Student: The target is a DnaD domain-containing protein from Bacillaceae.

Target sequence: MAVYRNVQVNFWQDDFVLDLTPEERYFYIYLLTCSKTTQCGIYPLPKRLAEMETGYNRETVEKLLQRFIDYGKILYDAETKELYIQNWVRYNPVTNTNIEKCVLRELKTVKSKKFLHMFLQKCLEEGLSIPLLLEHFGMPVEESQAVPQDDAESCETDGEIDLGGNVFTFYEQNFDSLSPHTMEELNAWMDDLSDELVLKALQIAYENNKRTLAYPALTGSKTPP

Starting minibinder: HHHHHSESEERRRLRMILMALIAYLAMKIASMMQNGSGSPAELQRLQKILIRLIARLEEMDRQ

Co-folded model of the target and the binder:
Amino acid sequence: MAVYRNVQVNFWQDDFVLDLTPEERYFYIYLLTCSKTTQCGIYPLPKRLAEMETGYNRETVEKLLQRFIDYGKILYDAETKELYIQNWVRYNPVTNTNIEKCVLRELKTVKSKKFLHMFLQKCLEEGLSIPLLLEHFGMPVEESQAVPQDDAESCETDGEIDLGGNVFTFYEQNFDSLSPHTMEELNAWMDDLSDELVLKALQIAYENNKRTLAYPALTGSKTPP
Amino acid sequence: HHHHHSESEERRRLRMILMALIAYLAMKIASMMQNGSGSPAELQRLQKILIRLIARLEEMDRQ
Repeated sequence: MAVYRNVQVNFWQDDFVLDLTPEERYFYIYLLTCSKTTQCGIYPLPKRLAEMETGYNRETVEKLLQRFIDYGKILYDAETKELYIQNWVRYNPVTNTNIEKCVLRELKTVKSKKFLHMFLQKCLEEGLSIPLLLEHFGMPVEESQAVPQDDAESCETDGEIDLGGNVFTFYEQNFDSLSPHTMEELNAWMDDLSDELVLKALQIAYENNKRTLAYPALTGSKTPP
Repeated sequence: HHHHHSESEERRRLRMILMALIAYLAMKIASMMQNGSGSPAELQRLQKILIRLIARLEEMDRQ
């Protein structure tokens, strides 16, 4: 139960907003501030409620919802009547334990499993610390145990592996053989940043690949051949 | 698709790694800005690299 929702002043300067019609700007602000909004950005929005609150008829509400879906700003689950505001967590981040507890309570009421999964993935992509959510919804909180519990035999071969070789060795051991193209990309990233940062990125990608292998591409628009 | 299995898989893997690198670097930059740690020059250097990595990701997605 929120008394108010803040909209950033720079909303009006956003290139996306500047290309919207006045009707679309009104509807977009409505979605960001309506009575059903939540801390997590997933909320029930029966179309009848949107009609009553905006003053538009059903046809106009449906048209506007579809436009913002097509623009890639929201998703709507017709079976659960829930709205998902894409990128909401970027502007309304989970920054502390109290906010995370609030979000946990809200997510327990979300009926769309697709939106729940997308929210958790977005939090991880944004680098937010969400141990309570991961523990409850099935992601391992113990990912923070970065100490490999692997066999000690790998440790015994550490003497043959230099730091530059650690990136290439980790890639070959956990992904695939190195192509000249992949080697060039990894080298370029190591040159820009460091071997350590690239190795960390490989470790994160490997763990995410094992868990999100079936994660569908939400931006599924591909250039047709 | 079928003729590009190895190239497609390689691109997908590199894309995943690049996304992880971008996310990790963005978190590092945000922490530096919030805590005031690091020099302004180091912050600017990392921000330029982040922009390049994002551009690289967009280039991969166009192929």

Tutor: All structures and effects of sequence changes here are computed, not measured.

Student: The first candidate has Y24W and L53E. Binder Tyr24 rests against target Leu197, Lys200 and Ile204, while Leu53 grazes Trp189 and Leu193. Do these replacements make a better binder?

Tutor: No, a worse one is predicted. The binder shifts and Trp24 loses Ile204. Glu53 hydrogen-bonds to target Trp189 but sits near the similarly charged Asp192. Bulk, repulsion or both may be responsible.

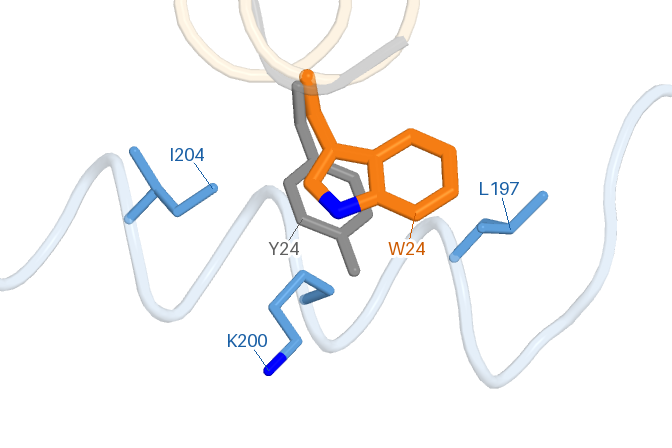
Y24W beside target Leu197, Lys200 and Ile204, with the old side chain gray, the new one orange and target residues blue. The close-ups each come from a single predicted structure, whose polar contacts are dashed; the text follows the consensus of the predictions, so the two can differ.

Student: Binder Leu18 touches target Trp189, and Arg52 forms a salt bridge with Asp192. Would ordering L18V with R52E give me a better binder?

Tutor: No, a far worse one is expected. No reliable binding arrangement emerges, so new contacts are unknown. Plausibly, valine reaches less far and glutamate repels its former partner.

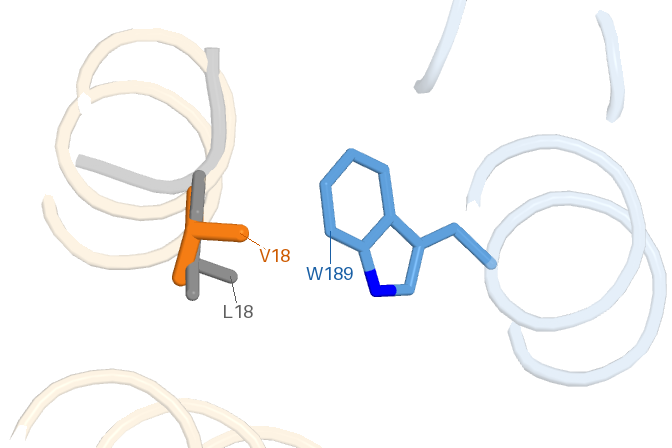
L18V with target Trp189.

Student: Binder Ile17 contacts target Tyr171, Trp189 and Leu202; Ile49 contacts Asp192 and Leu193. How would I17Y with I49R change the interaction?

Tutor: It would weaken it greatly, by prediction. The binder's placement again becomes uncertain. Tyrosine may crowd a hydrophobic site, or arginine may sit poorly against target Leu193.

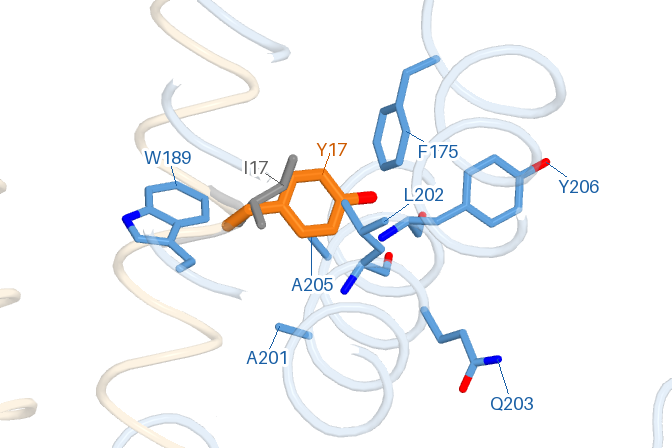
I17Y amid target residues including Phe175, Trp189 and Leu202.

Student: Binder Glu10 hydrogen-bonds to target Ser179 and Thr182, and Leu21 nestles against Trp189, Leu193 and Ala201. Would E10Y with L21V compromise the hold?

Tutor: Yes, the predicted hold suffers badly, with no dependable pose. Tyrosine may disrupt the hydrogen bonds, and the smaller valine could leave a gap.

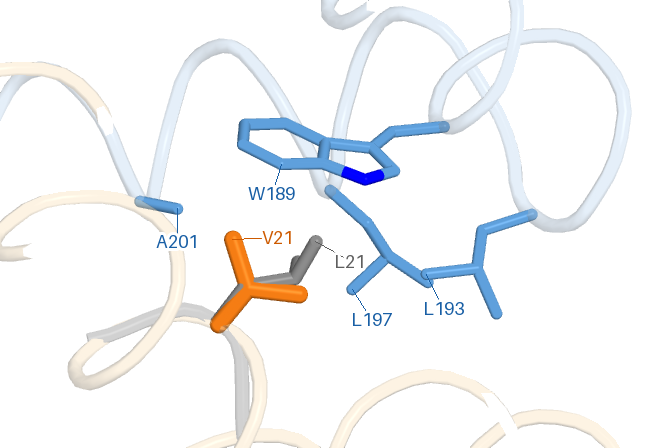
L21V with target Trp189, Leu193, Leu197 and Ala201.

Student: Binder Tyr24 still lies against target Leu197, Lys200 and Ile204, and Ile51 has no lasting target contact. Do Y24L and I51V make a better binder?

Tutor: Yes, a far better one in the predictions, and it becomes the current lead. Leu24 keeps those partners and adds target Ala201. The binder shifts, and its Leu21 gains Leu197 and Val198. Val51 stays off the interface, so leucine fitting more snugly than a ring is the likelier explanation, though it is not tested alone.

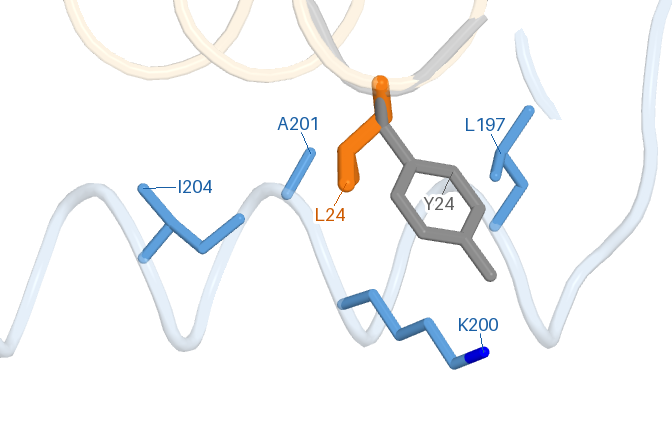
Y24L with target Leu197, Lys200, Ala201 and Ile204.

Student: In the current lead, Glu10 hydrogen-bonds to target Ser179 and Thr182 and touches His181, while Arg12 brushes Asn209. Would ordering E10L with R12H give me a better binder?

Tutor: No, a worse one is expected. Leu10 only skims target Tyr171, Ser179 and Thr182, and His12 makes no consistent contact. Leucine's side chain cannot hydrogen-bond, which probably costs more than binder Arg13 gains by leaning on Tyr171.

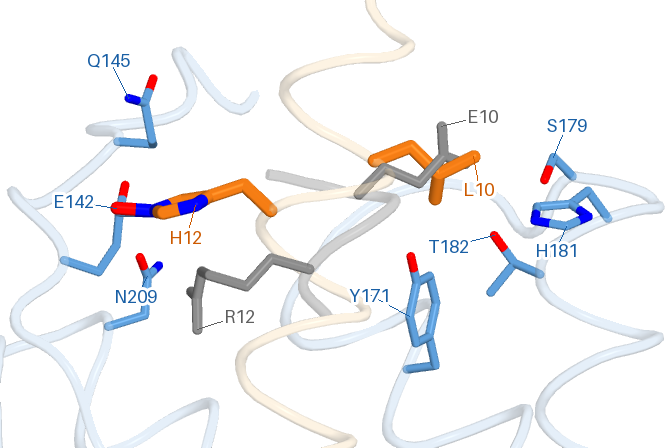
E10L and R12H with target residues including Ser179, Thr182 and Asn209.

Student: Neither binder Ile54 nor Glu58 has a regular partner on the target. How would I54E with E58V change the interaction?

Tutor: It likely wouldn't change the predicted strength. The pose moves, but both positions stay out of contact, which may explain the tolerance. The current lead stays.

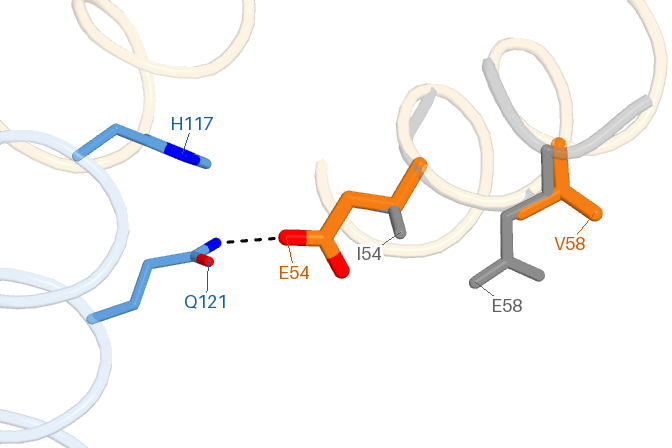
I54E and E58V with target His117 and Gln121.

Student: Binder Ala26 has no persistent target contact, and Leu53 only grazes target Trp189 and Leu193. Would A26K with L53Y compromise the hold?

Tutor: Unlikely; the modelled hold tightens, and this becomes the current lead. Tyr53 lies against target Trp189, Asp192 and Leu193 and hydrogen-bonds to Asp192, while Lys26 finds no stable partner. The binder shifts, and its Leu21 loses Leu193 and Leu197. Tyrosine's longer reach and hydroxyl plausibly suit this partly acidic patch, though the two replacements are not separated.

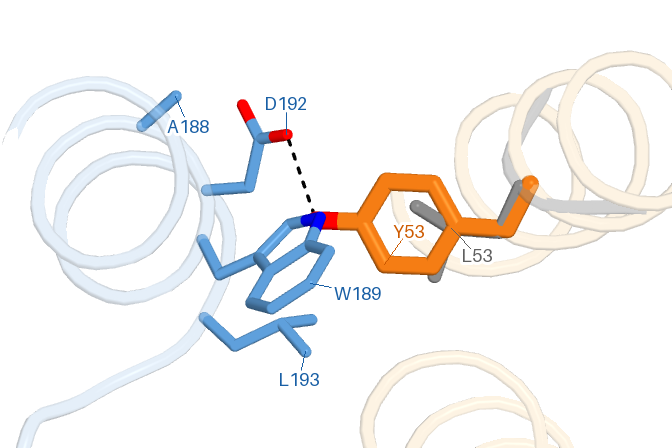
L53Y with target Ala188, Trp189, Asp192 and Leu193.

Student: Binder Arg13 lies against target Phe175 and forms a salt bridge with Asp176; Leu14 touches Glu185 and Trp189. Do R13F and L14M make a better binder?

Tutor: No, a worse one is predicted. Phe13 contacts target Tyr171, Phe175, Leu202 and Ala205, and Met14 adds Thr182 to leucine's partners. The extra packing apparently fails to make up for the lost salt bridge, although methionine could share the blame.

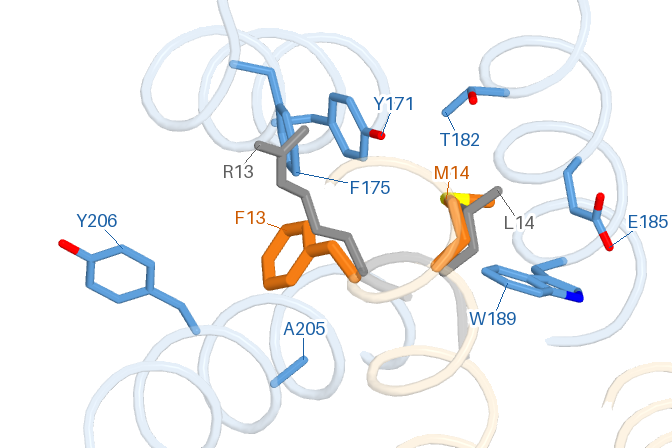
R13F and L14M with target residues including Tyr171, Phe175, Glu185 and Trp189.

Student: Binder Ile17 meets target Tyr171, Trp189 and Leu202, and Leu18 also meets Trp189. Would ordering I17M with L18K give me a better binder?

Tutor: No, the expected binding is about equivalent, so the current lead stays. Both keep their partners, and Met17 adds target Phe175. Binder Leu21 regains Leu193 and Leu197, but Leu14 loses Trp189 and Arg56 loses its salt bridge to Glu185. Flexible chains seem acceptable here, with lysine's hydrocarbon stretch perhaps standing in for leucine.

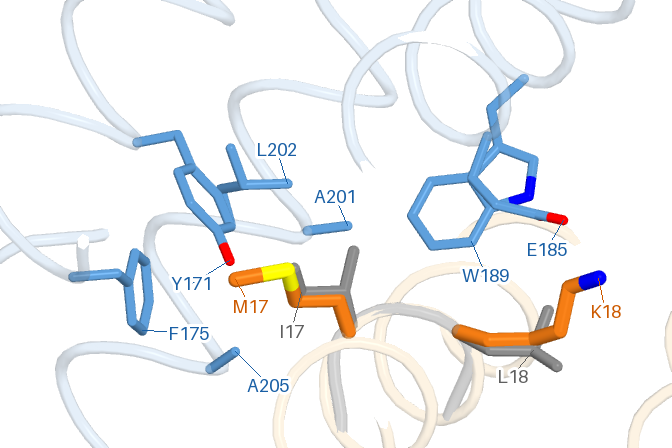
I17M and L18K with target residues including Tyr171, Phe175, Trp189 and Leu202.

Student: Binder Leu14 touches target Glu185 and Trp189, and Leu24 touches Leu197, Lys200, Ala201 and Ile204. How would L14R with L24A change the interaction?

Tutor: It would weaken it sharply in the predictions. Ala24 keeps only target Leu197 and Ala201. Arg14 forms a salt bridge with Glu185, but binder Arg56 loses its own, and both Arg14 and Leu18 let go of Trp189. Alanine probably underfills its site, while arginine may merely displace an existing charge pair.

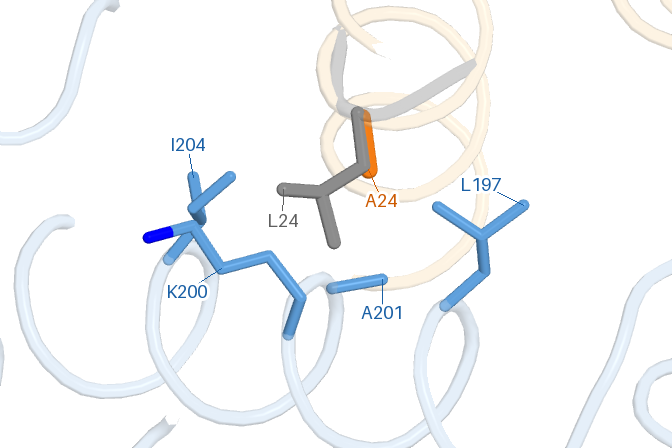
L24A with target Leu197, Lys200, Ala201 and Ile204.

Student: Binder His2 makes no sustained target contact, and Ile49 rests on target Asp192 and Leu193. Would H2D with I49V compromise the hold?

Tutor: Unlikely; the computed hold stays about the same, and the current lead remains. Asp2 has no partner, and Val49 just brushes the same pair, suggesting that close packing there is dispensable.

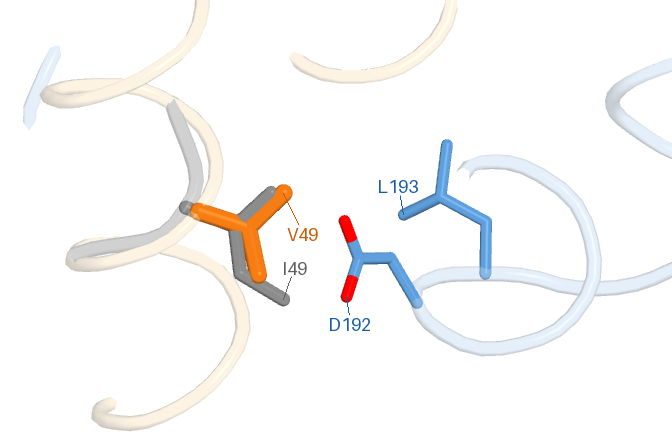
I49V with target Asp192 and Leu193.

Student: Binder Ile49 and Tyr53 both contact target Asp192 and Leu193; Tyr53 also touches Trp189 and hydrogen-bonds to Asp192. Do I49Y and Y53M make a better binder?

Tutor: No, it is predicted to be little different, so the current lead stands. Met53 only skims target Leu193, but Tyr49 packs against Asp192 and Leu193 and takes over the hydrogen bond. Binder Arg52 loses its salt bridge to Asp192, while Lys26 gains one to target Asp70. One tyrosine may substitute for the other, a helical turn away.

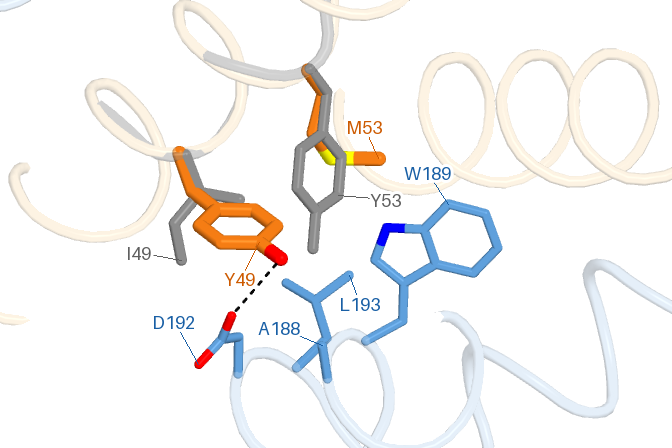
I49Y and Y53M with target Ala188, Trp189, Asp192 and Leu193.

Student: Binder His2 is off the interface, and Leu24 sits against target Leu197, Lys200, Ala201 and Ile204. Would ordering H2F with L24F give me a better binder?

Tutor: No, a worse one is expected. Phe2 has no regular contact, and Phe24 keeps the same partners in a shifted pose. The contacts don't explain the drop, but it fits the poorer showing of other rings at position 24.

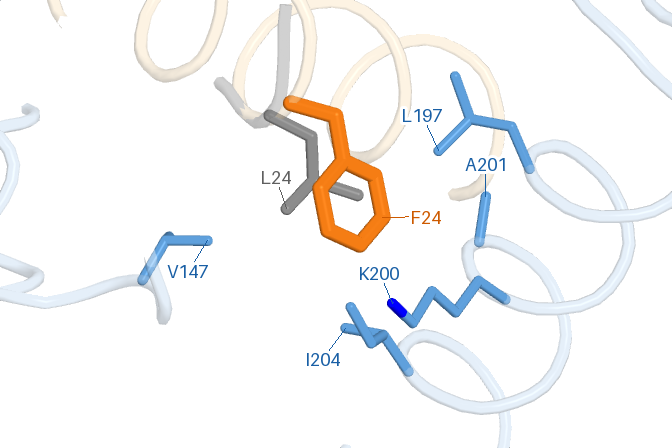
L24F with target residues including Leu197, Lys200, Ala201 and Ile204.

Student: Binder His1 has no lasting target contact, and Leu14 touches target Glu185 and Trp189. How would H1N with L14E change the interaction?

Tutor: It likely wouldn't alter the predicted strength, so neither replacement is kept. Asn1 stays unengaged. Glu14 retains both partners and hydrogen-bonds to target His181, and binder Arg13 hydrogen-bonds to Tyr171. These gains may offset Glu14 repelling Glu185 and binder Arg56 losing its salt bridge.

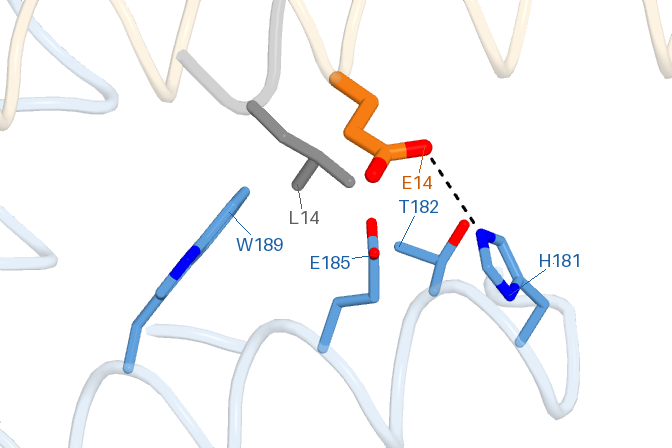
L14E with target His181, Thr182, Glu185 and Trp189.

Student: Which design comes out best overall?

Tutor: The one carrying Y24L, I51V, A26K and L53Y. It has a confidently modelled interface and is predicted to bind far better than the start.

Its sequence: HHHHHSESEERRRLRMILMALIALLKMKIASMMQNGSGSPAELQRLQKILVRYIARLEEMDRQ

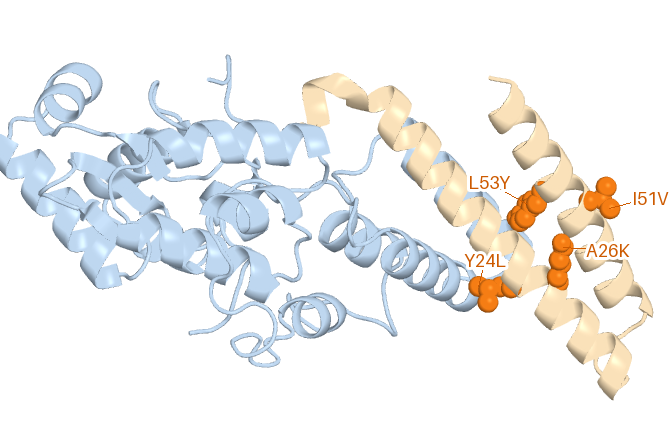
The whole final complex, with the target pale blue, the binder pale orange and side chains that differ from the start as orange spheres.

Student: What does this target want from a binder?

Tutor: Replacements come in pairs, so individual preferences are inferences. The predictions favor a hydrophobic face on the binder's first helix: isoleucine or methionine at 17, leucine at 21, and side chains at 14 and 18 that reach target Trp189. Position 24 appears to want leucine against target Leu197, Lys200, Ala201 and Ile204; aromatic rings and alanine fare worse.

Around that face, they favor binder Glu10 hydrogen-bonding to target Ser179 and Thr182, and Arg13 pairing with Asp176. On the second helix, a tyrosine at 53, or perhaps 49, suits target Asp192 and Leu193. Binder Arg52 and Arg56 pair with Asp192 and Glu185, although either bridge can disappear without a net predicted loss.

The predictions argue against glutamate at binder positions 52 or 53, near target Asp192, and against trading the polar contacts at 10 and 13 for hydrophobic bulk. Tyrosine at 17, arginine at 14 or 49, and valine at 18 or 21 also merit caution, since each appears only in a candidate predicted to bind far worse.